Researcher: The target is a hydrolase, possibly a single domain of it, with this sequence: MWSEAECRRYWASSGGDEALALAATIAGREGEQMLRNFLASMFTPEFPKADIARVTEGSLKMPRSAAAKLLLSVMQADFRDVLPLIQRPTLCIGGKESHLGPEVMPWITSQIPGAKVAMFDTRHFVHLEKPAEFNATACTFLKEVDAASQ

The starting minibinder is: SAVIIMPDSRPDVLVELPDADDETVDRIIELQDRAVATLPDPDSPEARAANRELAEALGIDLGDYDPDDVDVIPF

Predicted starting complex, target first:
Amino acid sequence: MWSEAECRRYWASSGGDEALALAATIAGREGEQMLRNFLASMFTPEFPKADIARVTEGSLKMPRSAAAKLLLSVMQADFRDVLPLIQRPTLCIGGKESHLGPEVMPWITSQIPGAKVAMFDTRHFVHLEKPAEFNATACTFLKEVDAASQ
Amino acid sequence: SAVIIMPDSRPDVLVELPDADDETVDRIIELQDRAVATLPDPDSPEARAANRELAEALGIDLGDYDPDDVDVIPF
């Protein structure tokens, strides 16, 4: 489990000048190829290459200004103060090979009272890489919540 | 109601809603930020609508479960 200091470094590195530089790159002349490479890298290498290509090429329809804004917002978001206030049954889903690393989602889980975590052998797109396993895990959790509330 | 926290879906919007324009992206960012911020007190209709729209875009199949009974929050 990550220390608070390790988590603080992660959140700091996700914002600031680095985020603005990435957004500028995506909006610029090389942005199409950079975006293609970035999205493809968010899948495990074993995920079908044709599916990766279809998804990444399809995403290029979005105007680059919109895509840059969207990705910048990811890097600047920080809701860590909300986590300990959540008093609802919670399941956190994570990919073991995600660019964020395997420790971020377990740390988020540790900040939410009573939360559970399920980690999958995927990168970022858990629900795209392993949809049946994700859906089964989510449905099992919801059934447990229903049973406990009876 | 239950909460399912997923990896941040803003890259998922690129994949699932590639036709979104700048105004739509601005709206999605605002609603996602509101949905996360209101997780402790989820009564906002706007937060719930945004969460439902994002869950639908992500292709989440919950079987027989009502999407109004669970918040799926990209984090």

Modeller: All structures and outcomes here are computed predictions, and none has been checked by experiment.

Researcher: The first candidate changes the binder by Ser1Asn, Pro18Leu, Leu62Phe and Tyr65Phe. How does it fare?

Modeller: It is a large predicted loss. Originally, Ser1 hydrogen-bonds to the target's Arg88, Pro18 pairs its backbone with the target's Met62, and Tyr65 hydrogen-bonds to the backbone of the target's Lys143. The candidate has no reliable modelled arrangement, so no single change can be blamed. The starting design remains the running best.

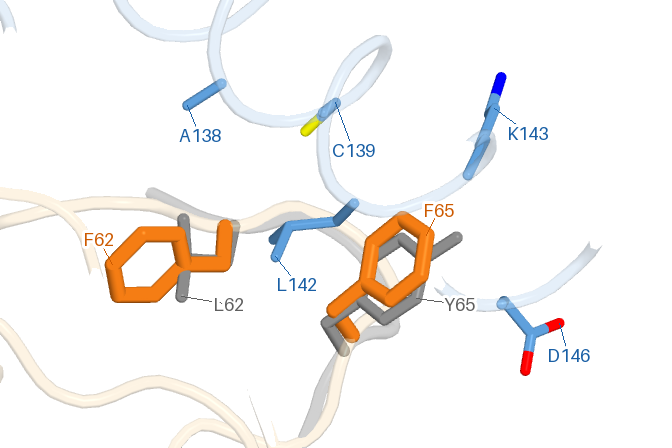
Tyr65Phe and Leu62Phe near the target's Ala138, Leu142 and Lys143, with old side chains gray, new ones orange and target residues blue. Each close-up shows one of several predicted models, with close polar atoms joined by dashes; the text counts only contacts that most of the models share.

Researcher: What about Phe75Ile, at the end of the binder's second strand?

Modeller: It is expected to make little difference and is not kept. The phenylalanine rests against the target's Phe79, Leu83 and Ile108, while the smaller isoleucine reaches only Phe79. The extra contacts seem dispensable here.

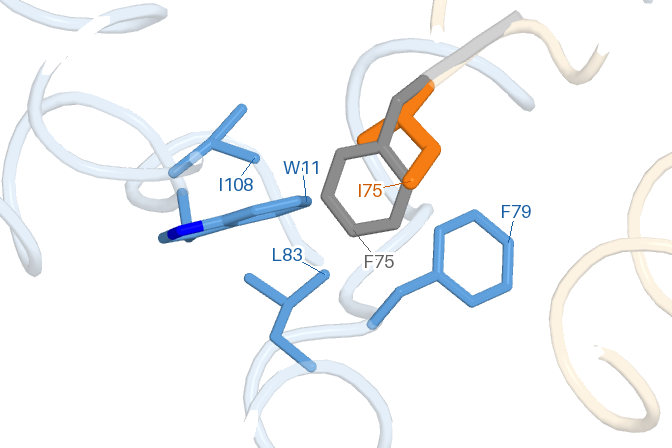
Phe75Ile beside the target's Phe79, Leu83 and Ile108.

Researcher: And Ile5Arg, Pro7Lys, Pro11Gly and Pro18Ile together?

Modeller: They are expected to hurt badly and are dropped. Ile5, in the binder's first strand, pairs with the target's strand at Leu91 and Ile93, and the prolines touch the target's His124, Met42 and Gly58. No trustworthy complex emerges. Adding charge along that strand could be costly, as could loosening the chain by removing prolines.

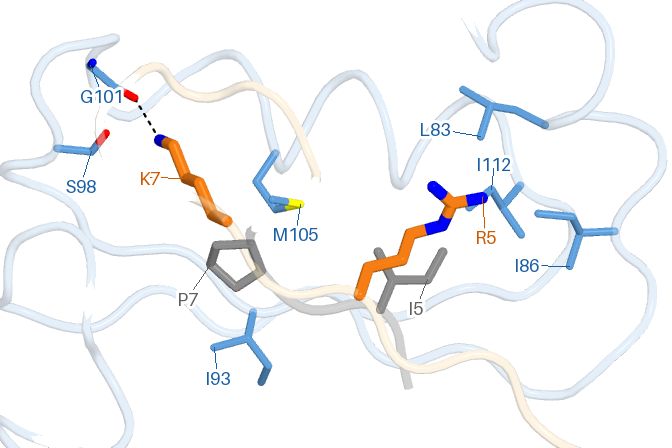
Ile5Arg and Pro7Lys, with target residues including Ile93, Met105 and Ile112.

Researcher: What does Leu62Phe do alone?

Modeller: It gives a predicted gain and becomes the running best. The leucine, in a binder loop, only grazes the target's Ala138 and Leu142, whereas phenylalanine settles against Leu142. The larger ring probably fills space against that helix. This suggests the first candidate's loss involves its other changes.

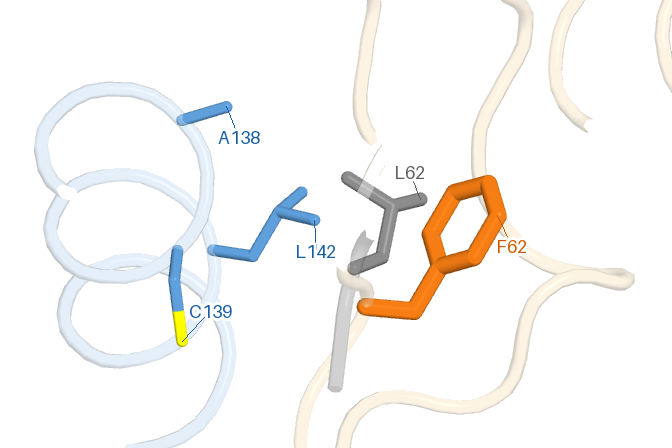
Leu62Phe next to the target's Ala138, Cys139 and Leu142.

Researcher: Next come Pro11Phe, Asp12Ala and Leu14Pro in the binder's first helix, with Ala55Met in its third.

Modeller: This set is expected to help, and all of it carries forward. Position 11 leaves the target's Met42, His124 and Phe125 and reaches its Leu35, Phe38, Leu39, Ala67 and Leu71, largely the hydrophobic patch that the binder's Leu14 had covered. Pro14 only brushes the target's Gly58, Ala12 stays against its Phe125, and Met55 makes no lasting contact. The ring may suit the patch better, though its contribution is not isolated.

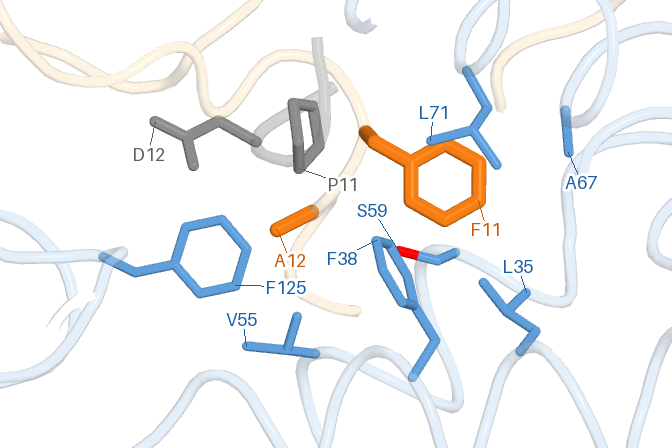
Pro11Phe and Asp12Ala among the target's Leu35, Phe38, Ala67, Leu71 and Phe125.

Researcher: How do Ile5Val, Met6Ser, Val13Leu and Val15Thr compare?

Modeller: The predicted loss is large, so the running best stands. Val5 keeps the strand pairing but loses the target's Thr90, and Ser6 no longer leans on its His127. Leu13 gives up a backbone hydrogen bond to the target's Ser59, while Thr15 shifts from the target's Arg54 to Gly58. Thinner packing along the strand may be part of the cost.

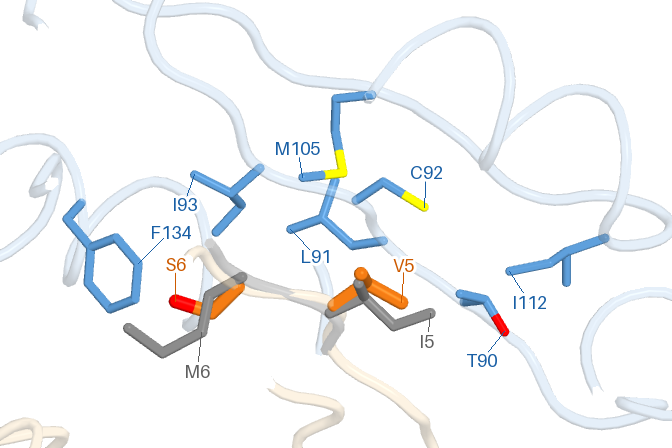
Ile5Val and Met6Ser by the target's Thr90, Cys92, Ile93 and Phe134.

Researcher: What happens with Arg10Phe, in the binder's first helix?

Modeller: It is expected to hurt considerably and is set aside. Arginine lies against the target's Leu70 and Val74, while phenylalanine keeps only Leu70. A long, flexible side chain with a polar tip may fit this spot better than a rigid ring.

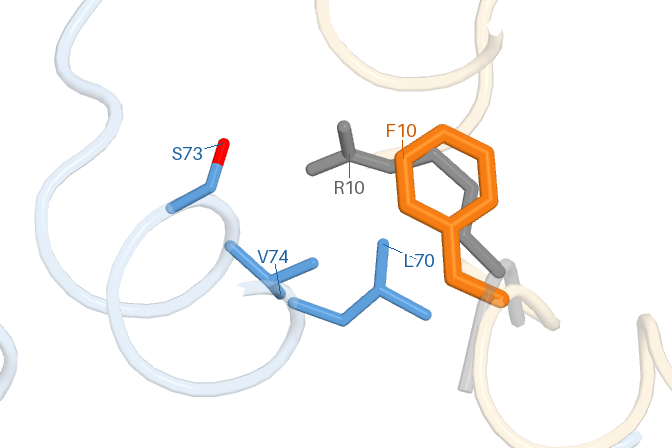
Arg10Phe near the target's Leu70, Ser73 and Val74.

Researcher: And Arg10Tyr?

Modeller: That is also a large predicted loss, and Arg10 stays. No dependable placement is found for this binder, so its contacts are unknown. Adding a hydroxyl apparently does not let a ring stand in for arginine.

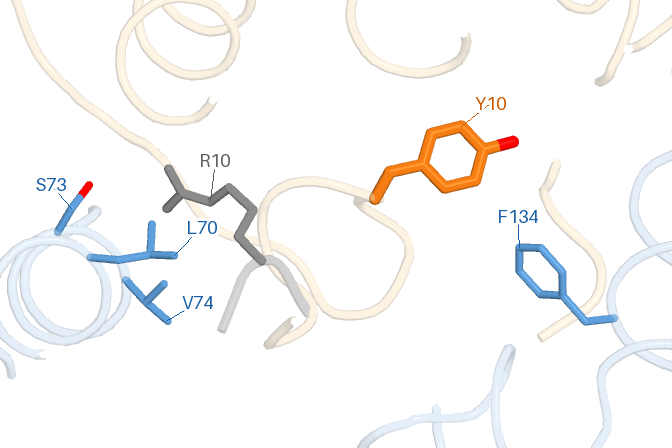
Arg10Tyr overlaid on the earlier design's pose, near the target's Leu70, Ser73 and Val74.

Researcher: What of Asp19Tyr, in a binder loop, with Pro40Ile in the second helix?

Modeller: The pair brings a predicted gain and forms the new running best. Position 19 trades a salt bridge with the target's Lys61 for packing against its Met62 and Leu70. Ile40 keeps the target's Leu85 but loses Val82, and the binder's Thr38 gains a backbone hydrogen bond to the target's Arg88. Covering hydrophobic surface may outweigh the salt bridge, but either change could be responsible.

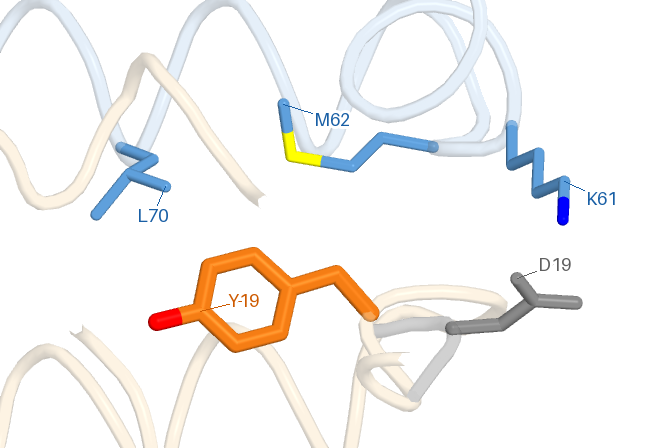
Asp19Tyr beside the target's Lys61, Met62 and Leu70.

Researcher: Suppose the changes are Ala2Phe, Leu39Asn and Ile60Leu.

Modeller: Together they are expected to hurt severely and are discarded. Phe2 loses alanine's backbone hydrogen bond to the target's Arg88 and shifts from its Phe141 to Leu142. Asn39 bonds to that arginine through the backbone but abandons the target's Phe79, Val82 and Ile86, a greasy surface that an amide probably covers poorly. Leu60 gains the target's His127 and Phe134, without rescuing the set.

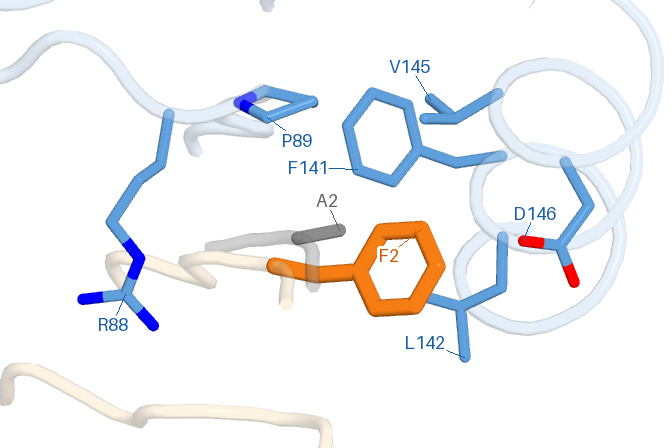
Ala2Phe among the target's Arg88, Phe141, Leu142 and Val145.

Researcher: How about Gln32Gly in the binder's second helix, with Arg48Gln and Leu58Gln in its third?

Modeller: A large predicted loss rules these out. Gln32 had only a glancing contact with the target's Phe79. Gln48 removes a positive charge near the target's Arg88, and Gln58 gains a backbone hydrogen bond to its His127. Those local effects do not explain the result. Elsewhere, the binder's Arg10 loses the target's Ser73 and Val74, and glycine may destabilize the helix.

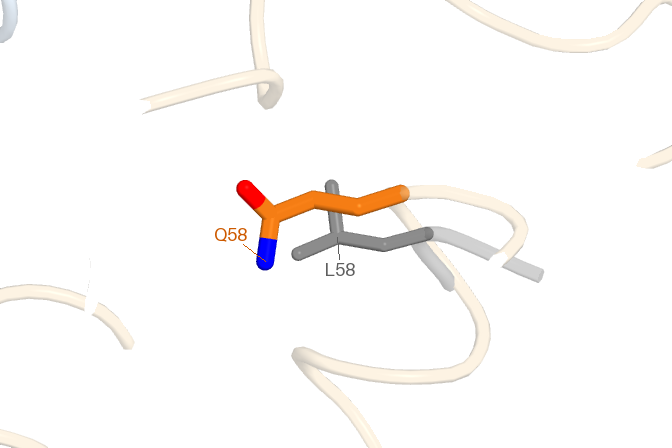
Leu58Gln, with no target residue near enough to be drawn.

Researcher: And Leu39Phe with Arg48Met?

Modeller: They are expected to hurt a great deal, so neither is kept. Phe39 retains the target's Val82 and Ile86 but loses Phe79, and the neighbouring Ile40 comes off the target's Leu85. The ring may fit less well than leucine. Met48 has no steady contact, and again removing the like charge near the target's Arg88 fails to save the candidate.

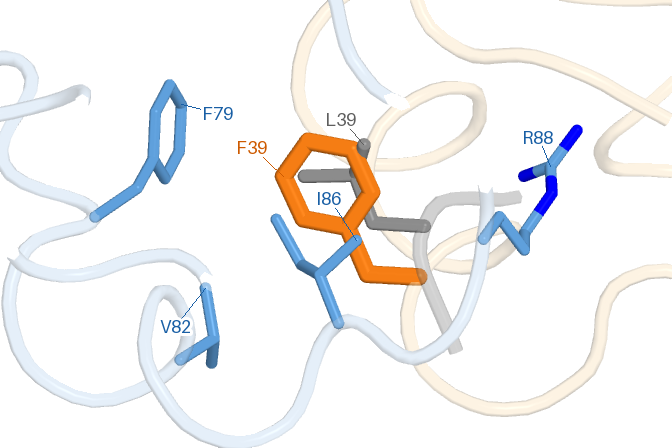
Leu39Phe facing the target's Phe79, Val82, Ile86 and Arg88.

Researcher: What does Leu17Met do, in the loop after the binder's first helix?

Modeller: It causes a large predicted loss, and leucine stays. Leu17 has no consistent contact with the target, yet the variant yields no reliable complex. Contacts cannot explain this; perhaps leucine supports the binder's own shape.

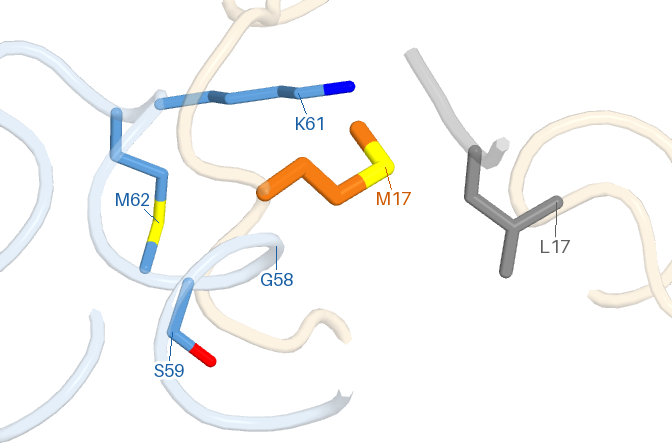
Leu17Met superimposed on the earlier design's pose, near the target's Gly58, Ser59, Lys61 and Met62.

Researcher: How does Tyr65Glu with Phe75Leu come out?

Modeller: The pair is expected to hurt, leaving the running best unchanged. Tyr65, in a binder loop, packs against the target's Leu142 and hydrogen-bonds to its Asp146, whereas glutamate touches only Cys139. Leu75 holds the target's Trp11 and Phe79 but lets go of Asp78, Leu83 and Ile108. Since isoleucine was tolerated at 75 in an earlier design, the lost tyrosine may matter more.

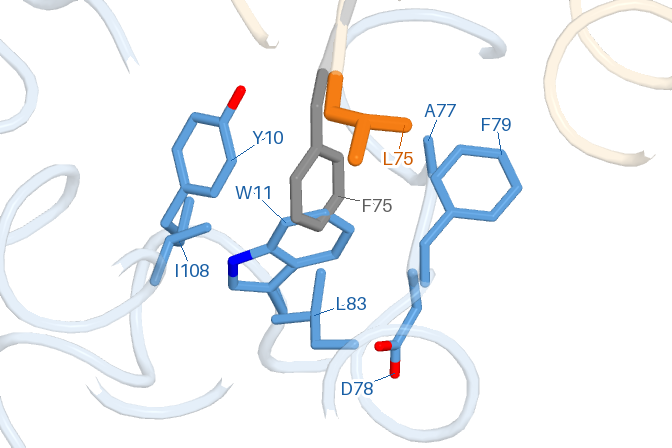
Phe75Leu with the target's Trp11, Asp78, Phe79, Leu83 and Ile108.

Researcher: What about Val3Phe, Ile29Tyr, Thr38Glu and Leu39Trp?

Modeller: The predicted loss is severe, and all are dropped. Val3 pairs with the target's backbone at Pro89 and Leu91, Ile29 lies on its Lys69, Leu70 and Ser73, and Thr38 and Leu39 meet the region from its Phe79 to Arg88. No credible arrangement is found afterwards. Bulky rings may crowd these already occupied sites.

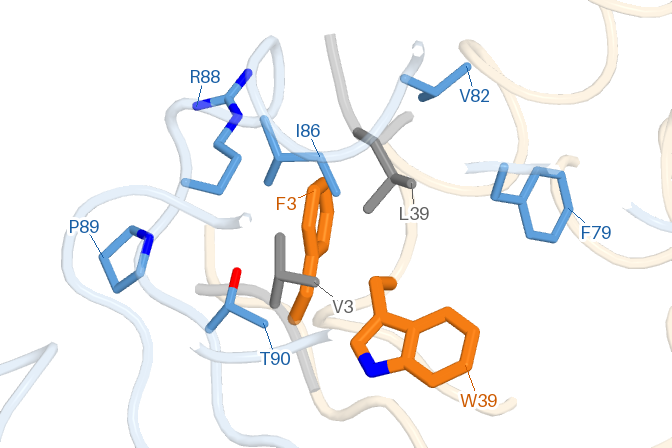
Val3Phe and Leu39Trp near the target's Phe79, Val82, Ile86, Arg88 and Thr90.

Researcher: And Tyr19Arg, Ala37Leu and Asp71Ser?

Modeller: These are expected to help, making a new running best. Arg19 gives up the tyrosine's packing on the target's Met62 and Leu70, so that packing appears inessential. Position 37 has no steady contact either way. Ser71, in the binder's second strand, replaces a salt bridge to the target's Arg88 with a hydrogen bond, and the binder's Leu58 gains a backbone bond to the target's His127. The contacts offer no clear reason for the gain.

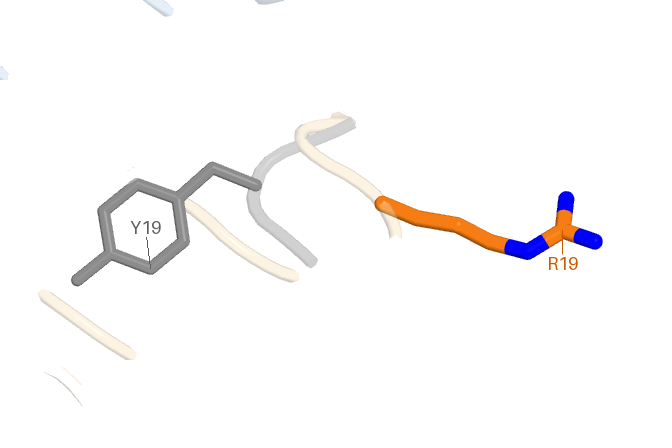
Tyr19Arg with the old binder laid onto the new pose and no target residue close enough to show.

Researcher: What follows from Asp22Glu, in the binder's second helix, and Tyr65Asp?

Modeller: The result is a predicted loss, and neither carries forward. Glu22 keeps the salt bridge to the target's Lys69 and adds contacts with its Ser65 and Ala66. Asp65 loses the tyrosine's hold on the target's Leu142 and Asp146. That seems the likelier cost, since a short acid covers leucine poorly and may repel aspartate.

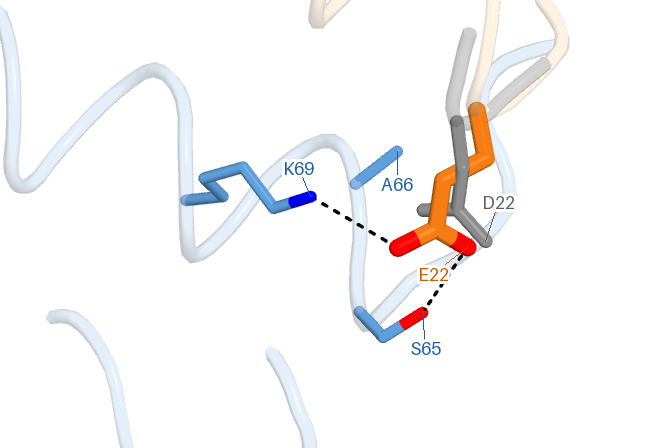
Asp22Glu alongside the target's Ser65, Ala66 and Lys69.

Researcher: Which design is best overall?

Modeller: The one carrying Pro11Phe, Asp12Ala, Leu14Pro, Asp19Arg, Ala37Leu, Pro40Ile, Ala55Met, Leu62Phe and Asp71Ser. It is a large predicted gain over the start, with a confidently modelled interface: SAVIIMPDSRFAVPVELPRADDETVDRIIELQDRAVLTLIDPDSPEARAANRELMEALGIDFGDYDPDDVSVIPF

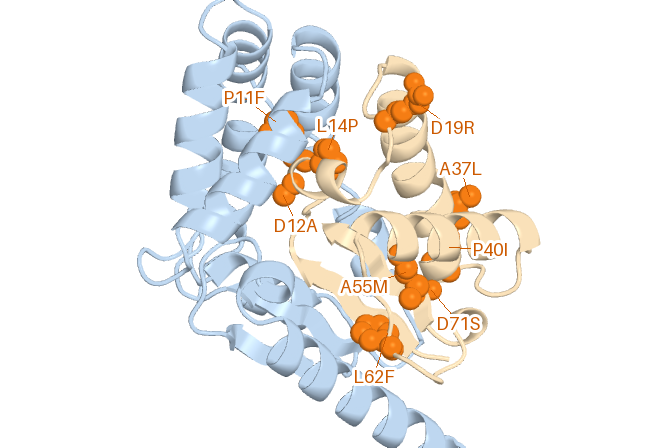
The final complex, with the target pale blue, the binder pale orange and side chains that differ from the start as orange spheres.

Researcher: So what does this target want from a binder?

Modeller: The predictions favor a strand in which the binder's Val3 and Ile5 pair with the target's Pro89 to Ile93, surrounded by well-fitted hydrophobic side chains. Phenylalanine at binder position 62, against the target's Leu142, has the most direct support. Phe11 covers the target's patch around Leu35 and Leu71, and the binder's Leu39 suits the target's Phe79, Val82 and Ile86, though both were varied only alongside other changes.

They also favor keeping the binder's Arg10 by the target's Ser73 and Val74, and Tyr65 by its Leu142 and Asp146. Acids at binder positions 22 and 26 meet the target's Lys69 in the final model, while position 75 seems to tolerate a smaller hydrophobic residue.

The clearest things to avoid are aromatic rings at binder position 10 and methionine in place of Leu17. Less certainly, the predictions disfavor acids at 65, polar or bulkier residues at 39, and charged or smaller side chains in the first strand.